The target is a bacterial acyl-coenzyme A thioesterase, THEM4, or possibly one domain of it. The binder, a 76-residue miniprotein, sits on a patch of strands and adjoining loops where nonpolar side chains lie among polar and charged ones.

Target sequence: MDQINCNNLKPVKAVSSHAGCLLCGNQNPLSMHLNFAVDEQQVVHANFKAHDMLQGYQGMVHGGVICALLDSAMTHCLFNLAIEAVTGELTVKFVLPVPCRANLELRAWVEKSTNPLYFLKAELSENNKLLAGAQAKFMRTK

Starting binder: MSELARRLSDEDYSEIYRRFMAFADANADEPEGTFTYEFDGETITLEYNTLHVEMLRDNENLFVMFVQYFPAEAEQ

Modelled complex:
């Protein structure tokens, strides 16, 4: 893969109520410290190096962790829009196993919306190969 | 969320959901609609568009949240 220029990415700031988040919180010592950024097409991105502390089956990232990663990416699409919401429906398709030590890429975006409902999609990939995908319906609360 | 939304039982929500979906289907040629349902002397009013219908179809639990976060209008 040619080197990708990331100069057009803008950091996405989580709401203060997420300071203790397992995925992105600065105040959670167990946090994965994901850093999300949005591009000019309003796609949210994060990179994440998987590790053995996240495993379910030996050598493989736990399916629940994969769900959390995808949900976090979609939630940050809404944070980028200054929307607080709760997940009303989450559907995850596990396409390929995710090895521990994989170099993972998260992408998420708003597919469609009509207040208070937001339909989002997310993908977890490695080297442009899809490992898992998600779609979710969020209900705005504030 | 209105106090009315808190008093509805699961069966009440199922009935409202069925009536809402039937109403929306009967009025599918309109881009927007207003659905009303009478409960315990009060009116539940839902303003919706075709995308609301699409997203709520086959998801009664999401419909429950929709009613709870889209409270009934205050009586005049």
């Amino acid at each position: 893969m040619d080197q990708i220029n990331c100069n057009n990415l803008k950091p996405v700031k989580a709401v203060s109520s997420h300071a203790g988040c397992l995925l992105c919180g600065n105040q959670n010592p167990l946090s994965m410290h994901l850093n999300f950024a949005v591009d000019e097409q309003q796609v949210v991105h994060a990179n994440f190096k998987a590790h053995d502390m996240l495993q379910g089956y030996q050598g493989m990232v736990h399916g629940g962790v994969i769900c959390a990663l995808l949900d976090s990416a979609m939630t940050h699409c809404l944070f980028n829009l200054a929307i607080e919401a709760v997940t009303g429906e989450l559907t995850v398709k596990f396409v390929l196993p995710v090895p521990c030590r994989a170099n993972l890429e998260l992408r998420a975006w708003v597919e469609k919306s009509t207040n208070p409902l937001y339909f989002l999609k997310a993908e977890l990939s490695e080297n442009n190969k899809l490992l898992a995908g998600a779609q979710a319906k969020f209900m705005r609360t504030k | 969320m209105s106090e009315l939304a808190r008093r509805l039982s699961d069966e009440d929500y199922s009935e409202i959901y069925r009536r809402f979906m039937a109403f929306a289907d009967a009025n599918a040629d309109e881009p927007e609609g207003t659905f009303t349902y009478e409960f315990d002397g009060e009116t539940i009013t839902l303003e919706y568009n075709t995308l609301h219908v699409e997203m709520l179809r086959d998801n009664e639990n999401l419909f429950v949240m929709f009613v709870q976060y889209f409270p009934a209008e205050a009586e005049q």

Every structure and every verdict on binding here comes from computation, not from experiment.

The starting binder meets the target mainly through its third and fourth helices. The third lies against the target's stretch from Lys112 to Phe119, while the fourth reaches the target's Pro116, Leu117, Met139 and their neighbors. Each candidate is made from the running best and compared with it, beginning with this design.

## Candidate 1

The binder's Asn49, in its second strand, hydrogen-bonds to the target's Thr114, and its Leu62, in the fourth helix, rests against the target's Leu117, Lys137 and Met139. What does N49T+L62K do?

The pair is predicted to impair binding greatly. No reliable pose emerges, so the new contacts are unknown. Threonine may be too short for the hydrogen bond, and lysine would bring a positive charge near the target's Lys137, but the two effects cannot be separated.

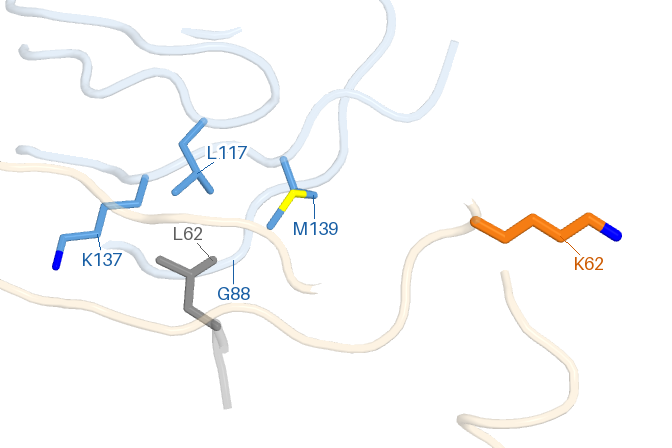
L62K is laid onto the earlier pose near the target's Gly88, Leu117, Lys137 and Met139, with the old side chain gray, the new one orange and target residues blue. These views use one predicted model apiece and draw its polar contacts as dashes; the text follows the consensus of the predictions, so the two can differ.

## Candidate 2

Binder Leu62 touches the target's Leu117, Lys137 and Met139, and one turn along the helix, Phe66 touches the target's Pro116 and Met139. How does L62Y+F66Q fare?

It is predicted to impair binding severely, and the binder cannot be placed with confidence. Tyrosine may crowd the space that leucine fills, while glutamine gives up a ring suited to nonpolar neighbors.

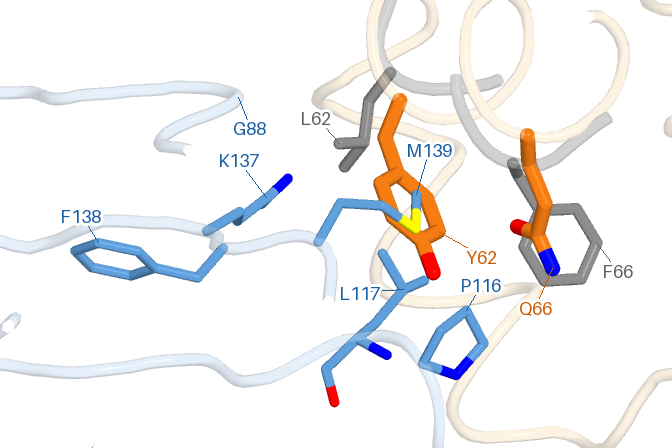
L62Y+F66Q is laid onto the earlier pose beside the target's Pro116, Leu117, Lys137 and Met139.

## Candidate 3

Binder Leu51, in the third helix, lies along the target's Lys112, Ser113 and Thr114, beside the hydrogen bond from binder Asn49 to Thr114. What follows from N49T+L51Y?

These replacements are predicted to impair binding greatly, leaving no dependable pose. A tyrosine ring may be too bulky against this strand, although N49T could equally be responsible.

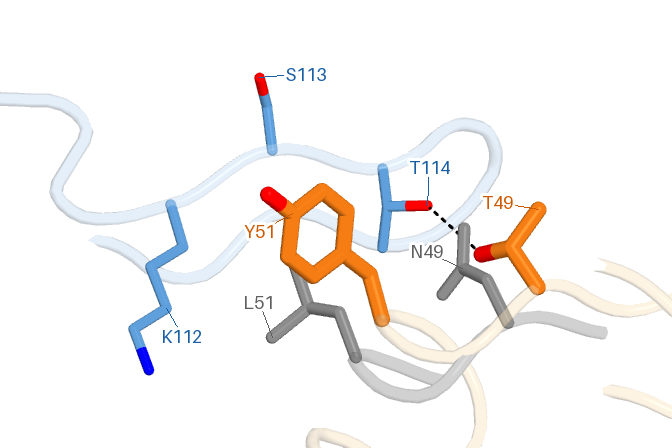
N49T+L51Y is shown with the target's Lys112, Ser113 and Thr114.

## Candidate 4

In the binder's third helix, Met55 nestles against the target's Leu117, Tyr118 and Phe119 and makes a backbone hydrogen bond to Lys137. Binder Phe66 covers the target's Pro116 and Met139. What is the effect of M55H+F66Y?

The combination is predicted to impair binding sharply, and its placement is uncertain. Both replacements add polarity at largely nonpolar contacts, and a rigid histidine probably cannot follow the surface as flexible methionine does. Neither is tested alone.

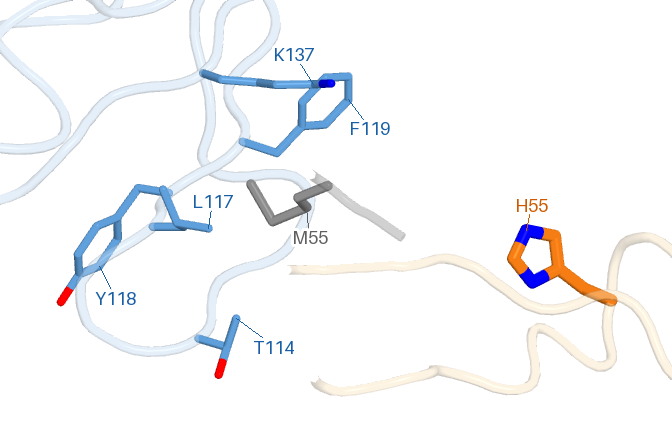
M55H is laid onto the earlier pose among the target's Thr114, Leu117, Tyr118, Phe119 and Lys137.

## Candidate 5

The binder's Tyr69, late in the fourth helix, leans on the target's Thr141. What happens with Y69H?

This replacement is predicted to impair binding, and it yields no trustworthy pose. Histidine's smaller, more polar ring may offer too little surface for packing here.

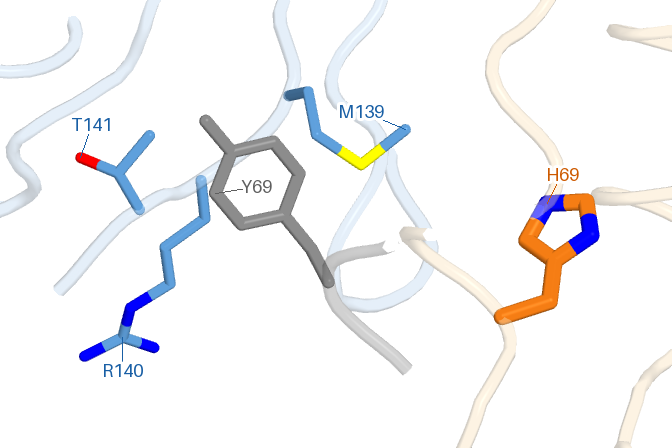
Y69H is laid onto the earlier pose near the target's Met139, Arg140 and Thr141.

## Candidate 6

Binder Leu51 contacts the target's Lys112 through Thr114, while binder Phe70, in the fourth helix, sits against the target's Pro116. How does L51I+F70R compare?

It is predicted to impair binding, with contacts too uncertain to read. Isoleucine branches close to the backbone and may fit differently, while arginine removes a typically favorable pairing of an aromatic ring with proline. Either could account for the loss.

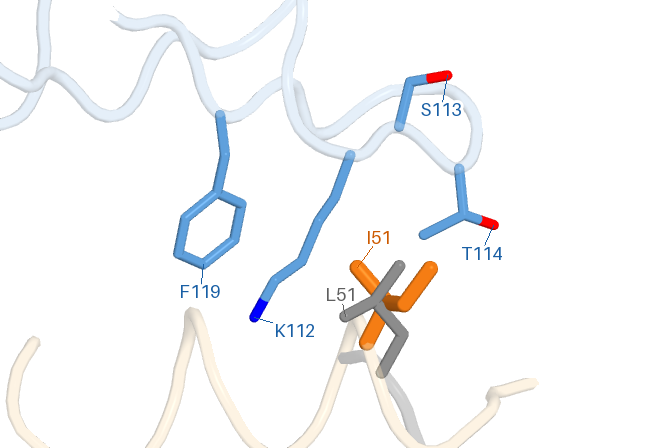
L51I is shown with the target's Lys112, Ser113, Thr114 and Phe119.

## Candidate 7

Binder Leu62 sits among the target's Leu117, Lys137 and Met139. What does L62Y do on its own?

Alone, it is predicted to impair binding greatly, and no convincing pose is found. Candidate 2 therefore does not need F66Q to explain its result. The space probably suits a compact nonpolar side chain better than a long ring tipped with a hydroxyl.

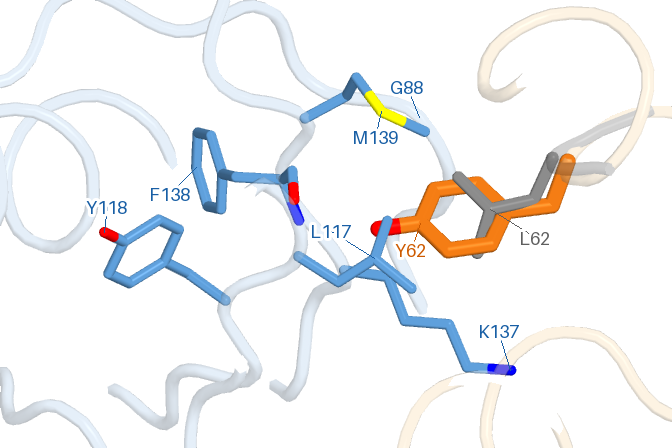
L62Y is shown among the target's Gly88, Leu117, Tyr118, Lys137, Phe138 and Met139.

## Candidate 8

The binder's Asn49 has one target partner, Thr114, which it holds by a hydrogen bond. What comes of N49Y?

Tyrosine here is predicted to impair binding severely, and the binder's position becomes unclear. Although tyrosine can form hydrogen bonds, its hydroxyl lies much farther from the backbone than asparagine's amide, so it probably overshoots the partner or crowds it.

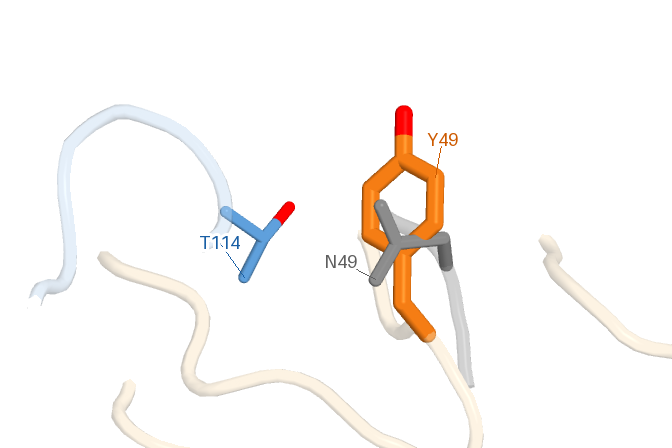
N49Y is laid onto the earlier pose next to the target's Thr114.

## Candidate 9

Binder Leu51 lines the target's Lys112 through Thr114, and binder Phe70 meets the target's Pro116. What if both become asparagine, in L51N+F70N?

The change is predicted to impair binding, and the complex cannot be modelled reliably. Short polar amides plausibly lose the packing that the original side chains supply, though each position's share is unknown.

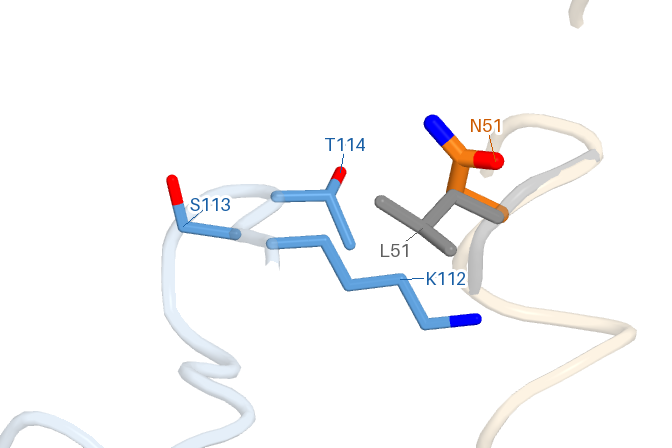
L51N is shown beside the target's Lys112, Ser113 and Thr114.

## Candidate 10

The binder's Tyr69 touches the target at Thr141. How does Y69W fare?

It is predicted to improve binding and becomes the running best, so Trp69 is carried forward. Tryptophan keeps the contact with the target's Thr141 and adds Val86 and Met139. Its broad double ring probably covers more nonpolar surface, a reading that also fits the loss with the smaller histidine.

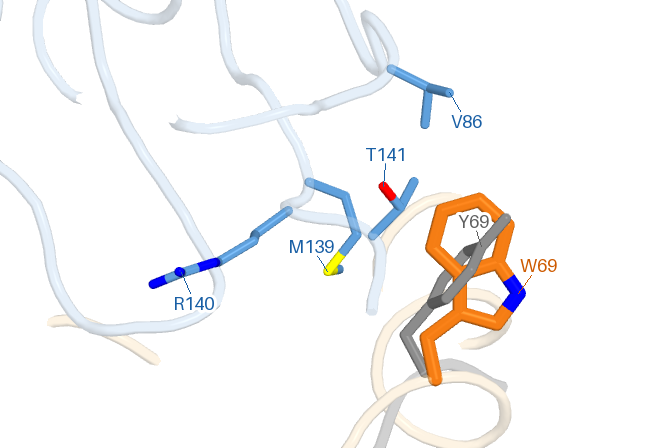
Y69W is shown with the target's Val86, Met139, Arg140 and Thr141.

## Candidate 11

Phe23, in the binder's second helix, makes no consistent contact with the target. What does F23H do?

Predicted binding stays about the same, and the replacement is not kept. Histidine likewise has no lasting target partner, which probably explains why the change matters so little.

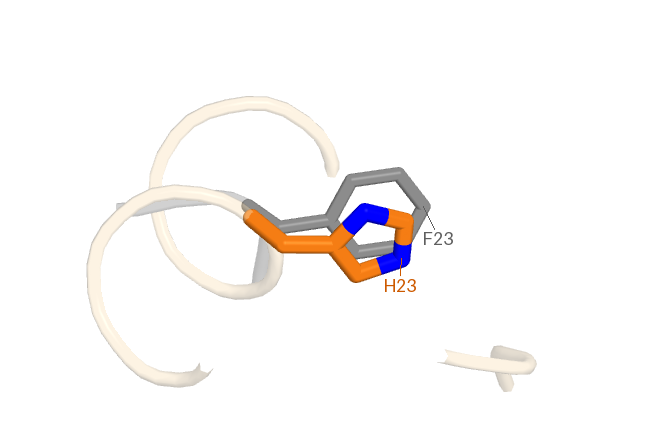
F23H is shown, with no target residue near enough to draw.

## Candidate 12

Binder Leu56, in the third helix, presses against the target's Leu117. What is the effect of L56F?

This replacement is predicted to impair binding greatly, with no credible pose. Both side chains are nonpolar, so shape is the likelier cause: a larger, flat ring may not fit where binder Met55 and Leu62 also gather around the same target leucine.

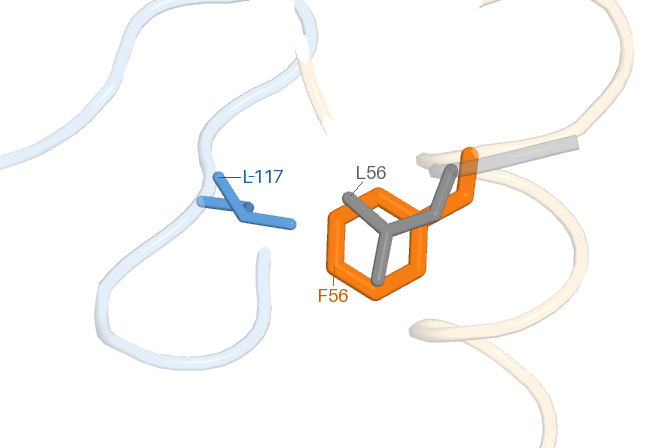
L56F is shown next to the target's Leu117.

## Candidate 13

Glu54, in the binder's third helix, forms a salt bridge with the target's Lys112. What follows from E54W?

Tryptophan is predicted to impair binding sharply, and its contacts cannot be established. A neutral ring cannot reproduce the charge pairing, which is a likely cause, although the added bulk may also contribute.

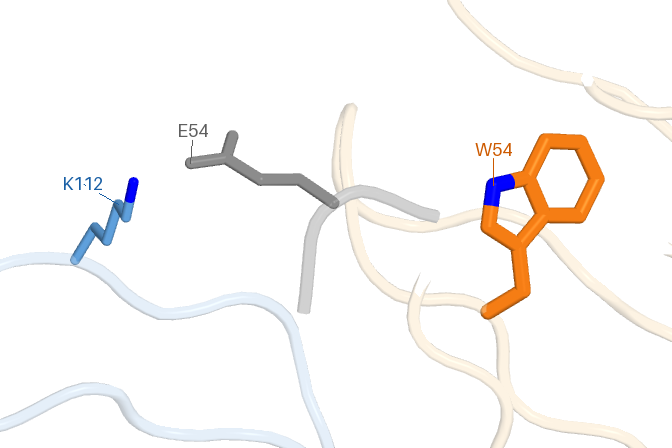
E54W is laid onto the earlier pose beside the target's Lys112.

## Candidate 14

In the running best, Met65 of the fourth helix rests on the target's Met139. How does M65F compare?

It is predicted to impair binding greatly. Phenylalanine still touches the target's Met139, so the contacts do not explain the loss. One possibility is that a rigid ring adapts less well than methionine's flexible chain.

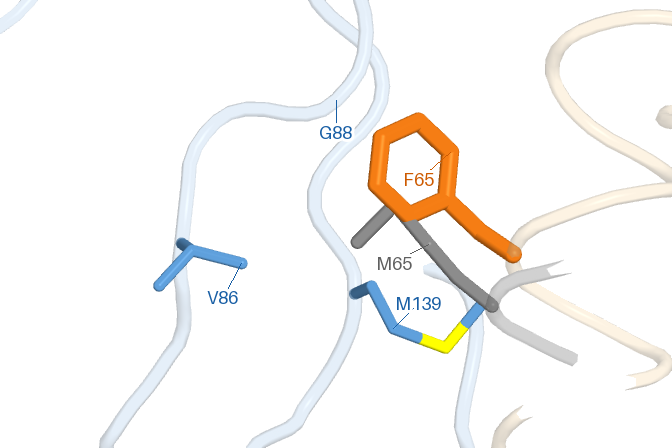
M65F is shown with the target's Val86, Gly88 and Met139.

## Candidate 15

Binder His52, in the third helix, lies against the target's Thr114 and hydrogen-bonds both to it and to the backbone of Asn115. Binder Leu56 touches the target's Leu117. What happens with H52Q+L56Y?

Together they are predicted to impair binding severely, and no pose can be trusted. Glutamine may miss histidine's hydrogen-bond geometry, but the result for L56F suggests that a ring at position 56 could be enough by itself.

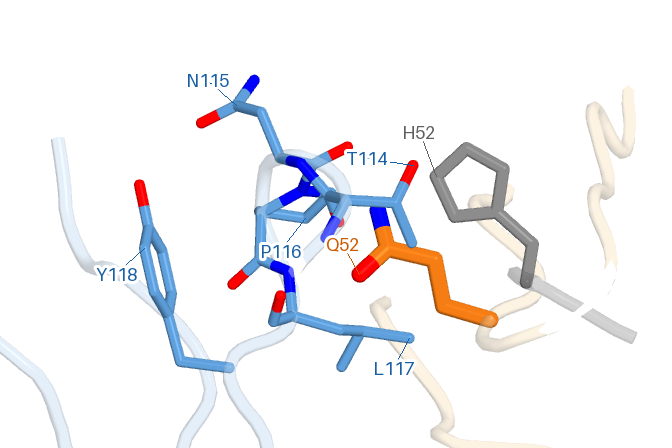
H52Q is laid onto the earlier pose near the target's Thr114, Asn115, Pro116, Leu117 and Tyr118.

## Candidate 16

Neither Glu11, in the binder's second helix, nor Pro71, in its fourth, keeps a regular contact with the target. What does E11D+P71I do?

The pair is predicted to improve binding greatly, and both replacements join Trp69 in the running best. Neither new residue consistently touches the target, so direct contacts do not explain the gain. Removing a proline, which lacks the backbone hydrogen that helices use, might steady the fourth helix, but neither replacement can be credited alone.

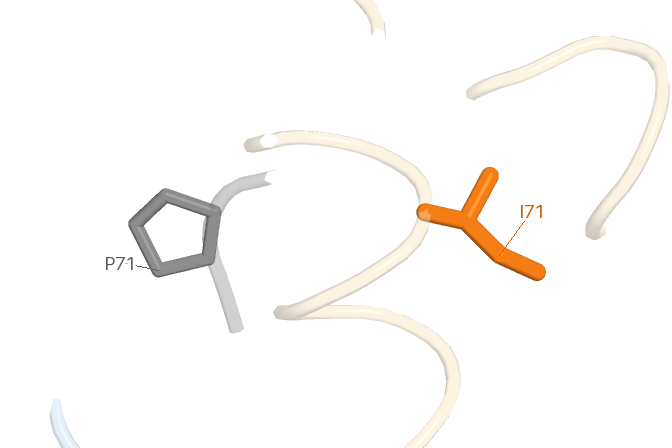
P71I is shown with the old binder laid onto the new pose and no target residue near enough to draw.

## Candidate 17

Binder Asn59, in the loop between the third and fourth helices, hydrogen-bonds to the target's Glu89, and binder Leu62 now touches the target's Leu117 and Lys137. How does N59Q+L62R fare?

It is predicted to impair binding greatly and gives no reliable pose. Glutamine's extra carbon may misplace the hydrogen bond. Arginine, like the lysine and tyrosine tried at position 62, is longer and more polar than leucine and may fit poorly. Their separate effects are unknown.

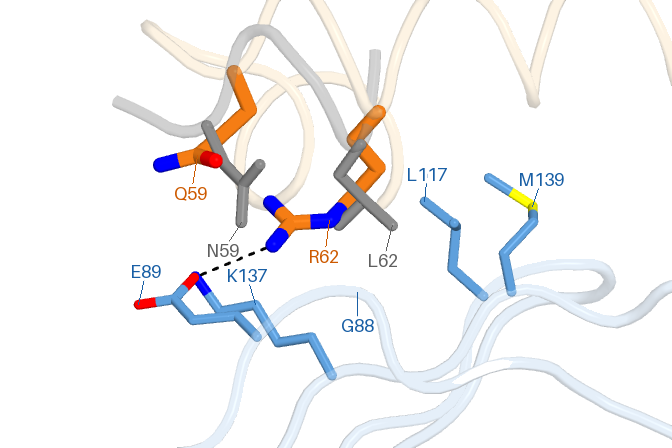
N59Q+L62R is shown with the target's Gly88, Glu89, Leu117, Lys137 and Met139.

## What this target wants

The best design overall is candidate 16, which carries E11D+Y69W+P71I. It is predicted to improve binding greatly over the start, and its interface is modelled with confidence.

Final binder: MSELARRLSDDDYSEIYRRFMAFADANADEPEGTFTYEFDGETITLEYNTLHVEMLRDNENLFVMFVQWFIAEAEQ

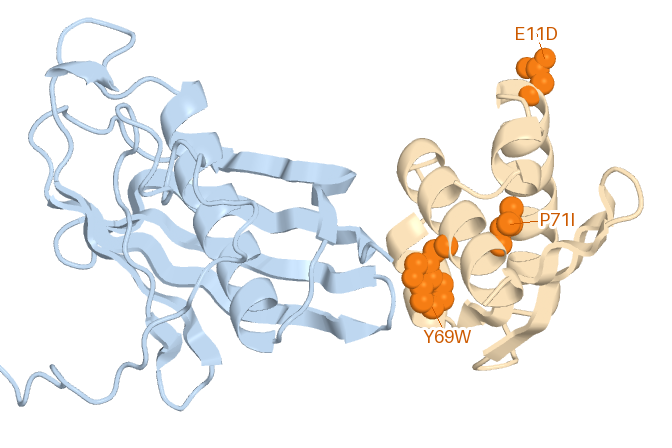
The final complex shows the target in pale blue and the binder in pale orange, with the side chains from E11D+Y69W+P71I as orange spheres.

The predictions favor a closely fitted nonpolar center. Binder Met55, Leu56, Leu62 and Phe66 surround the target's Leu117, and binder Met65 meets the target's Met139. Leucine suits positions 56 and 62 and methionine suits 65, since the aromatic replacement tried alone at each is predicted to impair binding greatly. More polar residues at 55, 66 and 70, and positive charges at 62, also look unfavorable, though that evidence comes from pairs.

Around this center, the predictions favor keeping the binder's polar links: Asn49 to the target's Thr114, His52 to Thr114 and the backbone of Asn115, Glu54 to Lys112, and Asn59 to Glu89. Single replacements argue against large rings at 49 and 54, while support for His52, Asn59 and the nonpolar Leu51 rests on paired changes.

At binder position 69 the predictions favor tryptophan, although its partners shift, and in the final complex it lies against the target's Pro116. They also favor Asp11 and Ile71 together, which shows that residues with no regular target contact can still matter to predicted binding.